The site on this target, the protein translation factor SUI1 homolog from the Asgard group, posed a problem of mixed charge. An acidic loop ran into a helix that began with more carboxylates and continued with lysines, so a binder had to satisfy opposite charges within a short stretch of surface. The binder was a 124-residue nanobody. All structures and binding outcomes described here were computed, and none came from an assay.

Target sequence: MDPKDDTAGICPKCSLPKSVCICQSLVKEDSVVRIRMVRRRYGKKVTIIEGLNSDTDLDELTHKLKSKCACGGTLKDNRIELQGDQRIRAKSVLVKSGYDKENIRIQ

Starting nanobody: QVQLQESGGGLVQAGGSLRLSCAASGRTDDLNAMGWFRQAPGKEREFVAAITWFSGRTYDADSVKGRFAISRDNAKNTVYLQMNSLKPEDTAVYYCAARLLVLRSVDEKYYDYWGQGTQVTVSS

Numbering ran sequentially along each chain and followed no antibody scheme. At the start, the binder's CDR2 lay against the helix, with Trp53, Phe54 and Ser55 hydrogen-bonding to target Glu60. CDR1 reached target Lys64 and Lys68, while Val102 and Arg104 in CDR3 paired backbone to backbone with target Asp57 and Asp55. Each mutant was built on the reference, the best design up to that point, and compared with it. All edits were in the binder.

The model suggested that F54S+Y110N lowered affinity for the target. Phe54 had lain along target Glu60, His63, Lys64 and Ser67. Serine added a hydrogen bond to Glu60 but no longer reached Ser67, the pose shifted, and binder Trp53 lost its bond to Glu60. CDR3 position 110 made no steady contact either way, so the missing ring at 54 was the likelier cause.

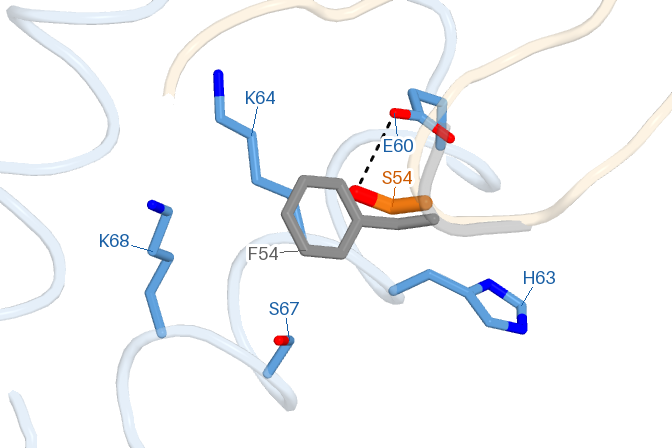
F54S beside target Glu60, His63, Lys64, Ser67 and Lys68, with the old side chain gray, the new one orange and target residues blue. Dashes in these pictures mark polar contacts in a single prediction; the text goes by what most predictions agree on, which may be fewer bonds.

Introducing G56N+R104F left predicted affinity about the same, and the reference stayed. Phenylalanine gave up the arginine's hydrogen bond to the backbone of target Ser54 but kept the backbone pairing with Asp55 and the packing on Asp57. Asn56 in CDR2 found no steady partner. Although the pose shifted, position 104 appeared not to need its charge.

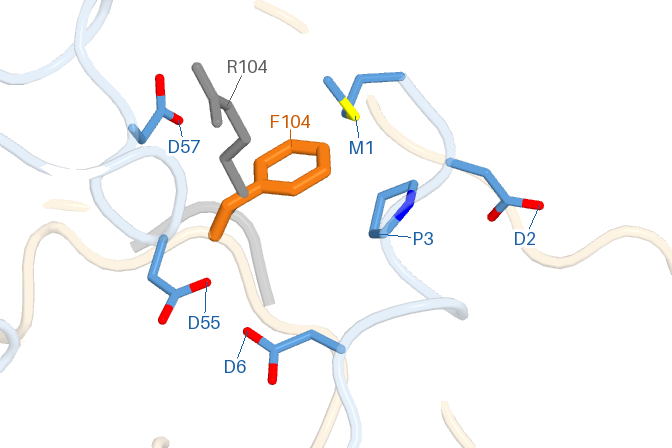
R104F with target Met1, Asp2, Pro3, Asp6, Asp55 and Asp57, the old binder laid onto the new pose.

For N32D+F54Y, predicted affinity went up, and this mutant became the reference. Tyrosine kept all of the phenylalanine's contacts along the helix, and binder Ser55 now packed against target Glu60. In CDR1, position 32 traded a hydrogen bond to target Lys64 for packing on Glu60, which put like charges close together. The contacts did not readily explain the gain, and neither edit could be credited alone.

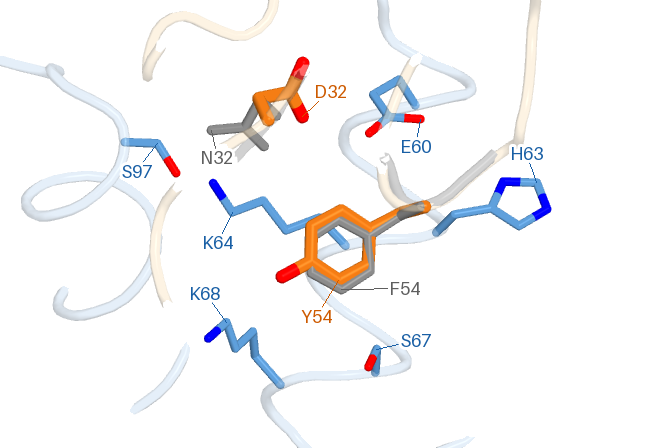
F54Y and N32D with target Glu60, His63, Lys64, Ser67, Lys68 and Ser97.

According to the model, D32N+V106T weakened binding. Restoring asparagine removed the charge pairing with target Glu60 that had looked unfavorable, but left position 32 only grazing the target, and binder Asp30 lost a salt bridge to Lys68. CDR3 position 106 had no steady contact before or after. This hinted that Asp32 was useful despite its charge.

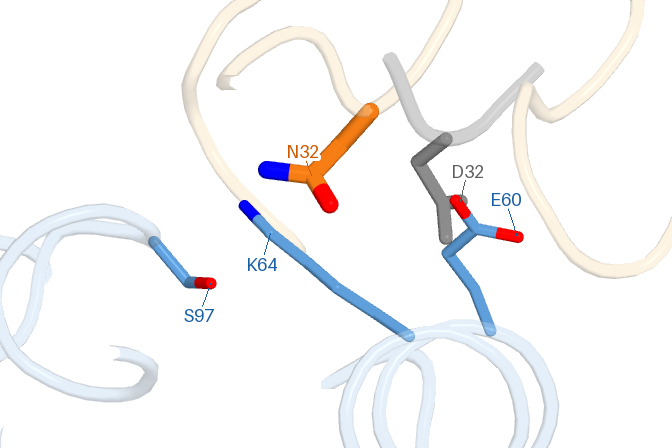
D32N with target Glu60, Lys64 and Ser97.

Introducing Y54N+L100T decreased predicted affinity. Like serine, Asn54 gained a hydrogen bond to target Glu60 while losing Ser67, and binder Trp53 again let go of Glu60. CDR3 position 100 only brushed the target as leucine or threonine. An extra polar bond seemed a poor substitute for a ring spanning the helix.

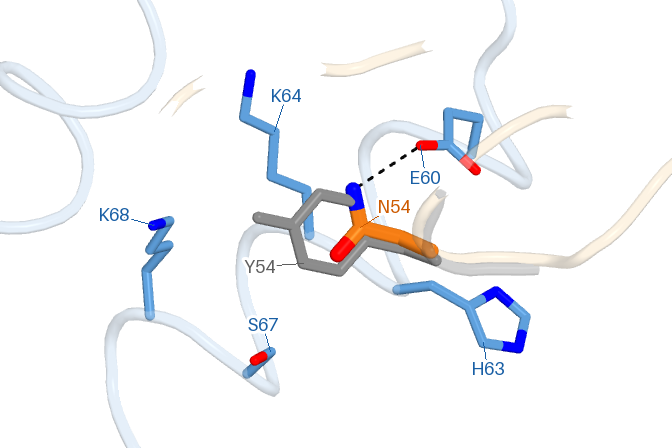
Y54N with target Glu60, His63, Lys64, Ser67 and Lys68.

With Y54T+S55G, predicted affinity fell sharply. Threonine no longer reached target Lys64 or Ser67, and glycine lost the hydrogen bonds that binder Ser55 had made to Glu60 through its backbone and hydroxyl. The pose shifted and CDR1 lost contacts too, plausibly because adjacent supports had been removed together.

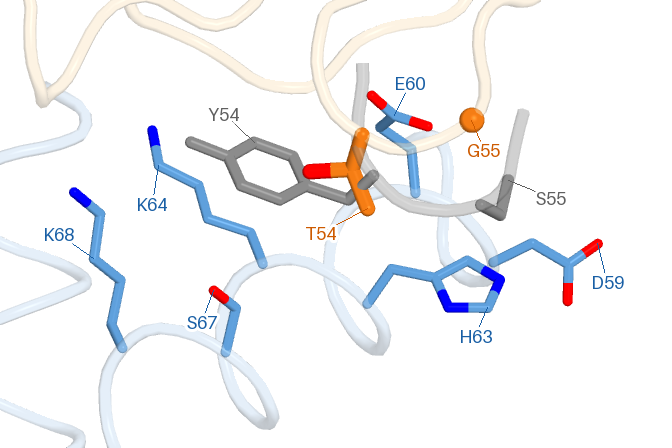
Y54T and S55G with target Asp59, Glu60, His63, Lys64, Ser67 and Lys68.

The model put the affinity of Y54I+S55T far below that of the reference. Ile54 packed only on target His63 and Lys64, and Thr55 kept just its side-chain hydrogen bond to Glu60. The backbone bonds from binder positions 53 to 55 all disappeared, despite a new salt bridge from binder Arg57 to Glu60. The β-branched side chains may have distorted the turn that held this carboxylate.

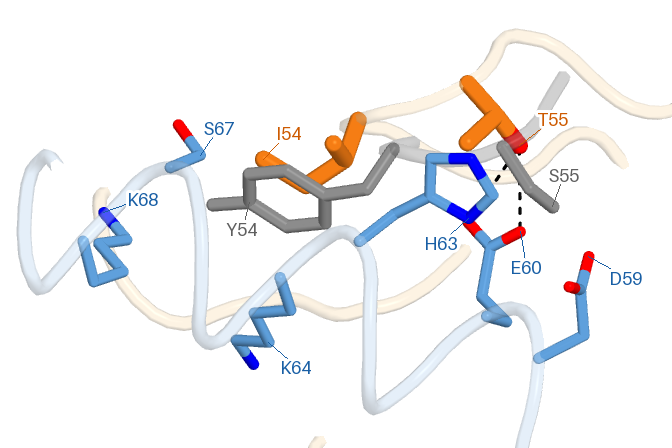
Y54I and S55T with target Asp59, Glu60, His63, Lys64, Ser67 and Lys68.

Introducing W53N+S55K greatly decreased predicted affinity. Both original residues had hydrogen-bonded to target Glu60, and a lysine might seem a natural partner for it, but the mutant could not be placed on the target with confidence. No new contacts could be read, so the cause stayed uncertain.

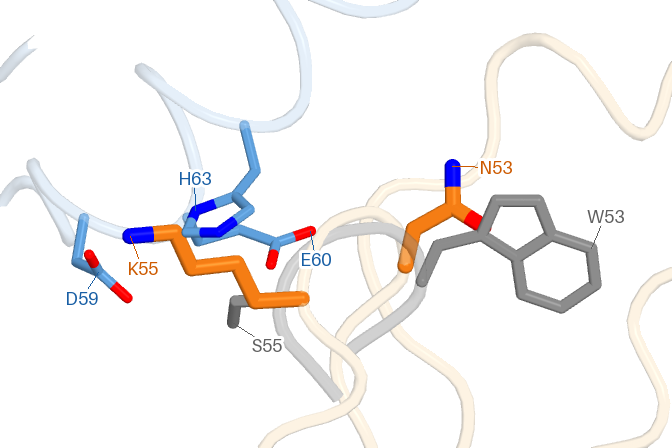
S55K and W53N laid onto the earlier design's pose, with target Asp59, Glu60 and His63.

For L101R+V102I in CDR3, predicted affinity went down. Arg101 left target Gly98 to pack on Ile22 and hydrogen-bond to Ser25. Ile102 kept the backbone pairing with target Asp57 and added one with Ser97, but stopped packing on Asp57. Binder Asp30 meanwhile lost Lys64 and Lys96, so the local gains may have come at the expense of CDR1.

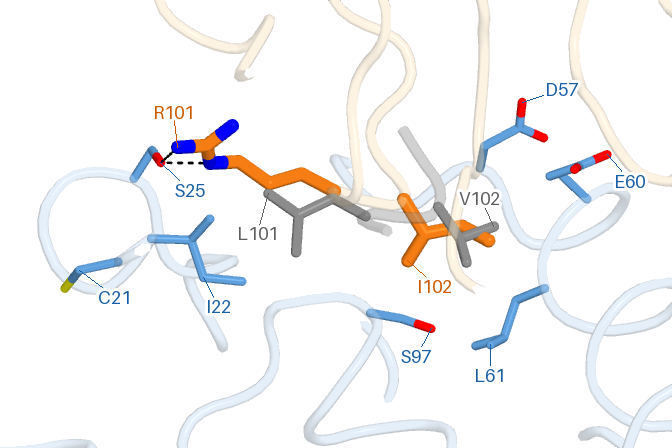
V102I and L101R with target Cys21, Ile22, Ser25, Asp57, Glu60, Leu61 and Ser97.

The model suggested that Y54N+V102H left affinity much lower. Asn54 again fell short of target Ser67. His102 kept the backbone pairing and touched target Leu61 and Lys64, but lost the valine's packing on Asp57 and Glu60, and the pose shifted. The drop exceeded that of the earlier Y54N mutant, suggesting that a bulky polar ring suited position 102 poorly.

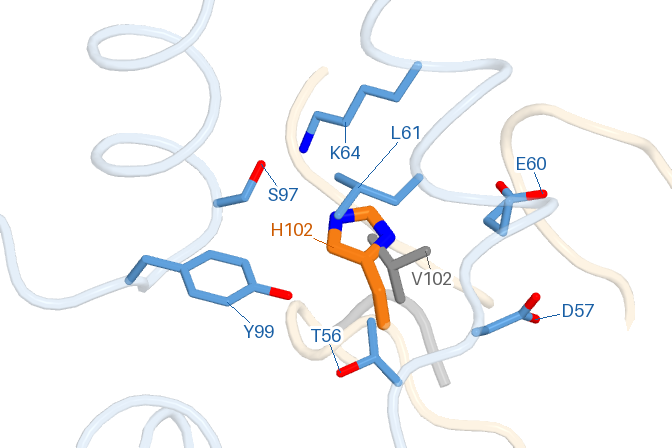
V102H with target Thr56, Asp57, Glu60, Leu61, Lys64, Ser97 and Tyr99.

Introducing D29N+L103I increased predicted affinity, and both edits were carried forward in a new reference. Asn29 in CDR1 kept the backbone hydrogen bond to target Lys68, and Ile103 in CDR3 packed on Asp55 as leucine had. The unchanged contacts did not explain the gain. A β-branched residue might have favored the extended CDR3 backbone, but neither edit was tested alone.

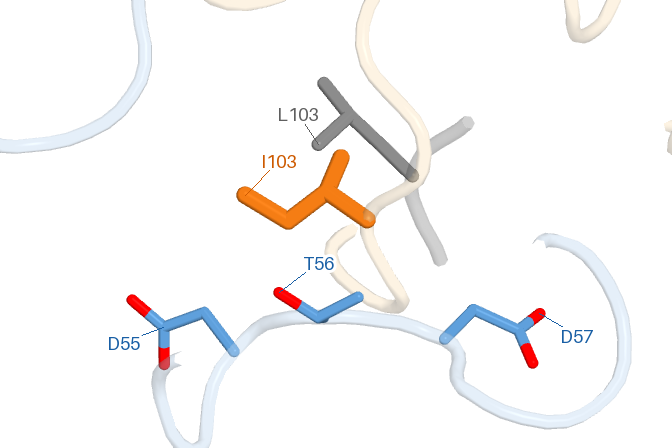
L103I with target Asp55, Thr56 and Asp57.

With Y54T+S55D, computed affinity dropped steeply. Thr54 lost target Lys64 and Ser67, while the new aspartate at binder position 55 set a negative charge beside Glu60 in place of the serine's hydrogen bonds. The pose shifted, and binder Asn29 and Trp53 lost their backbone bonds. New CDR3 contacts around target Ser97 evidently did not compensate.

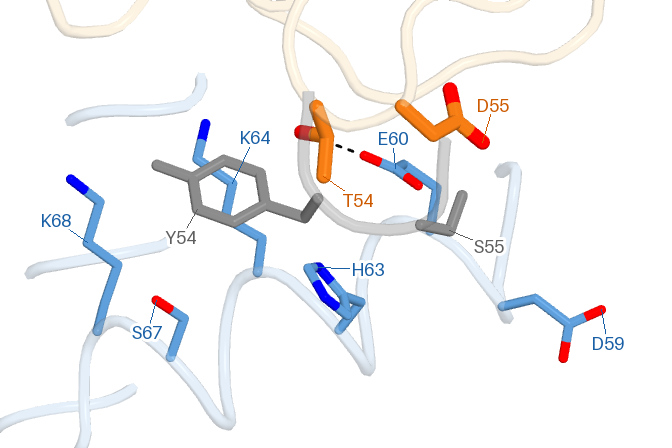
Y54T and S55D with target Asp59, Glu60, His63, Lys64, Ser67 and Lys68.

The model indicated that Y54K+I103R weakened binding greatly. These edits replaced the ring on the helix and the aliphatic contact with target Asp55, and no reliable pose emerged. Lys54 might have been repelled by target Lys64 and Lys68, though there were no contacts to confirm this or to separate the edits.

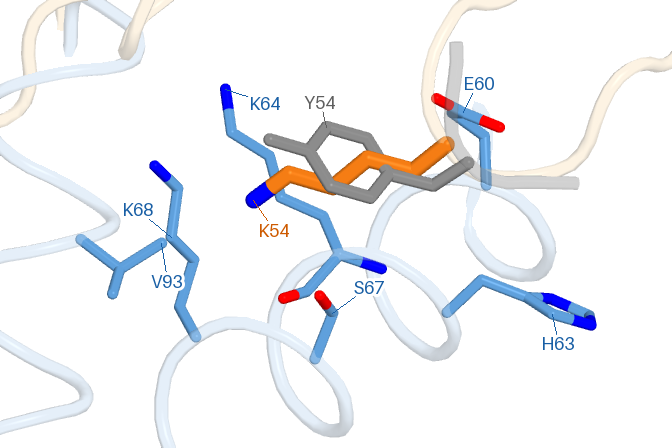
Y54K laid onto the earlier design's pose, with target Glu60, His63, Lys64, Ser67, Lys68 and Val93.

Introducing Y54L+L100D also greatly decreased predicted affinity and left the pose uncertain. Leucine offered hydrophobic bulk without the tyrosine's flat face, and aspartate added charge where binder Leu100 had only skimmed target Lys64, Lys96 and Ser97. Either edit could have been responsible.

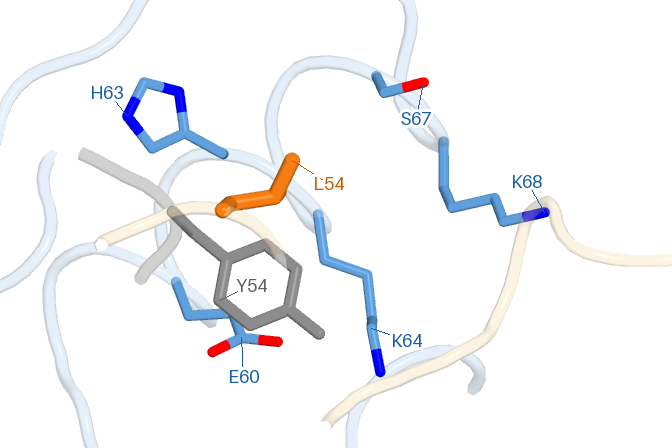
Y54L with target Glu60, His63, Lys64, Ser67 and Lys68.

For L31Y+L100T, predicted affinity was down. Both leucines had been marginal at the interface. Tyr31 in CDR1 made no steady contact, Thr100 lost its light touch on target Lys64, and binder Asp30 lost Lys64 and Lys96. The leucines may have mattered by shaping their loops.

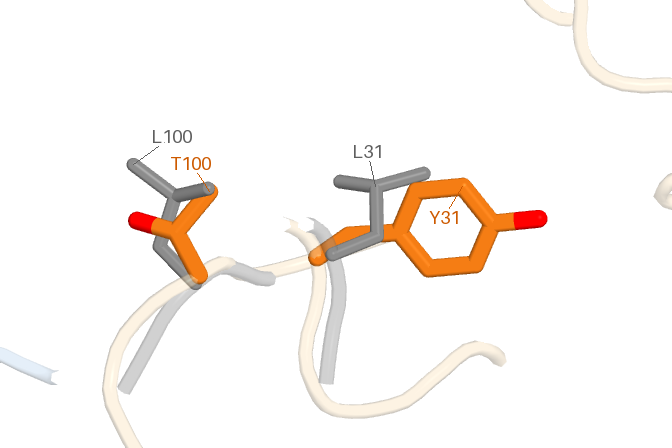
L100T and L31Y, the old binder laid onto the new pose, with no target residue close enough to be drawn.

The model suggested that R27Q+D112Q lowered affinity. CDR1 position 27 had no steady contact in either form. In CDR3, Asp112 had hydrogen-bonded to target Ser25, whereas glutamine packed on Val20 instead. Losing that bond was a plausible cause, although an indirect role for binder Arg27 could not be excluded.

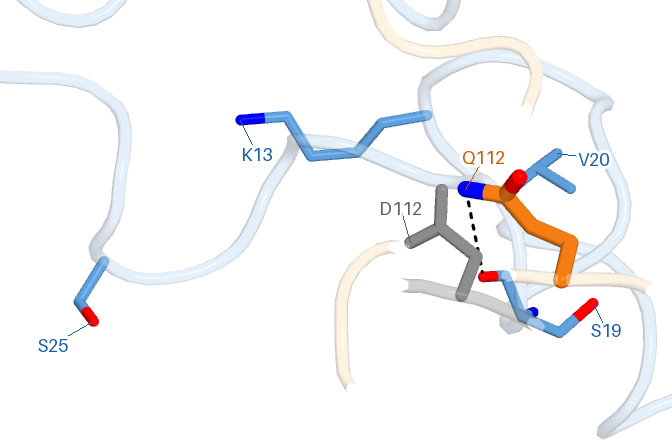
D112Q with target Lys13, Ser19, Val20 and Ser25.

Introducing V102P+Y113G into CDR3 decreased predicted affinity. Proline retained a backbone bond to target Asp57 and packed on Leu61 and Tyr99, but gave up the packing on Asp57 and Glu60. Glycine removed the contact of binder Tyr113 with target Lys13. These losses apparently outweighed new backbone bonds from binder Leu100 and Leu101.

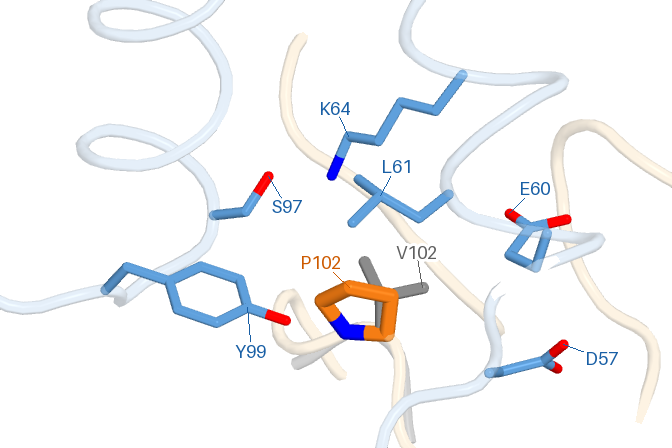
V102P with target Asp57, Glu60, Leu61, Lys64, Ser97 and Tyr99.

With L100Y+V102M, predicted affinity fell sharply. Tyr100 remained only lightly engaged, while Met102 extended to target Lys64 and Ser97 and stopped packing on Asp57. Binder Asp32 and Ser55 lost their packing on Glu60, and Asp32 moved near the like charge of target Asp57. The larger side chains may have crowded the center of the interface.

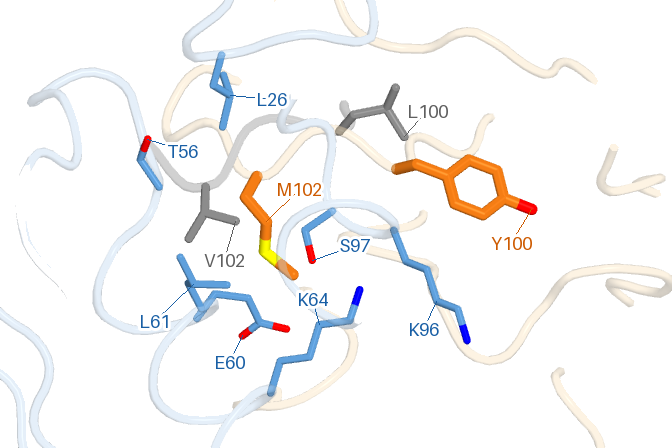
V102M and L100Y with target Leu26, Thr56, Glu60, Leu61, Lys64, Lys96 and Ser97.

The best design overall carried D29N+N32D+F54Y+L103I. It was predicted to bind far better than the starting nanobody, and its modelled interface was confident.

Final nanobody: QVQLQESGGGLVQAGGSLRLSCAASGRTNDLDAMGWFRQAPGKEREFVAAITWYSGRTYDADSVKGRFAISRDNAKNTVYLQMNSLKPEDTAVYYCAARLLVIRSVDEKYYDYWGQGTQVTVSS

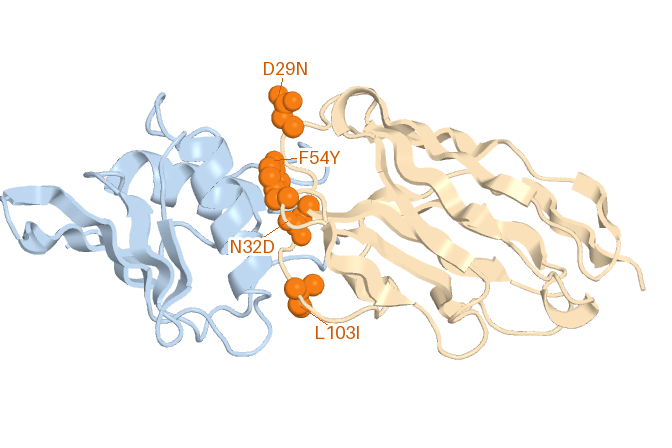
The whole final complex, with the target pale blue, the binder pale orange and side chains that differ from the start as orange spheres.

The predictions favored a binder built around target Glu60, with the caveat that edits always came in pairs. On the helix, this meant a CDR2 turn whose backbone at positions 53 to 55 held that carboxylate, a small hydroxyl side chain at 55, and an aromatic ring at 54 reaching across His63 and Lys64 to Ser67. Along the acidic loop, they favored CDR3 backbone pairing, with a compact valine at 102 against target Asp57, Glu60 and Leu61, and an aliphatic residue such as isoleucine at 103. Position 104 appeared more tolerant. At the margins, the favored design had Asn29, Asp30 and Asp32 in CDR1, and kept Asp112 and Tyr113 against target Ser25 and Lys13.

The predictions went against every mutant that lost the ring at binder position 54 or replaced Ser55, Leu100 or Val102. They also gave little support to designing by charge alone: mutants that added lysine or arginine near the target's carboxylates lost predicted affinity, while the best design kept Asp32 beside target Glu60. Shape and backbone hydrogen bonding appeared to be the better guides on this surface.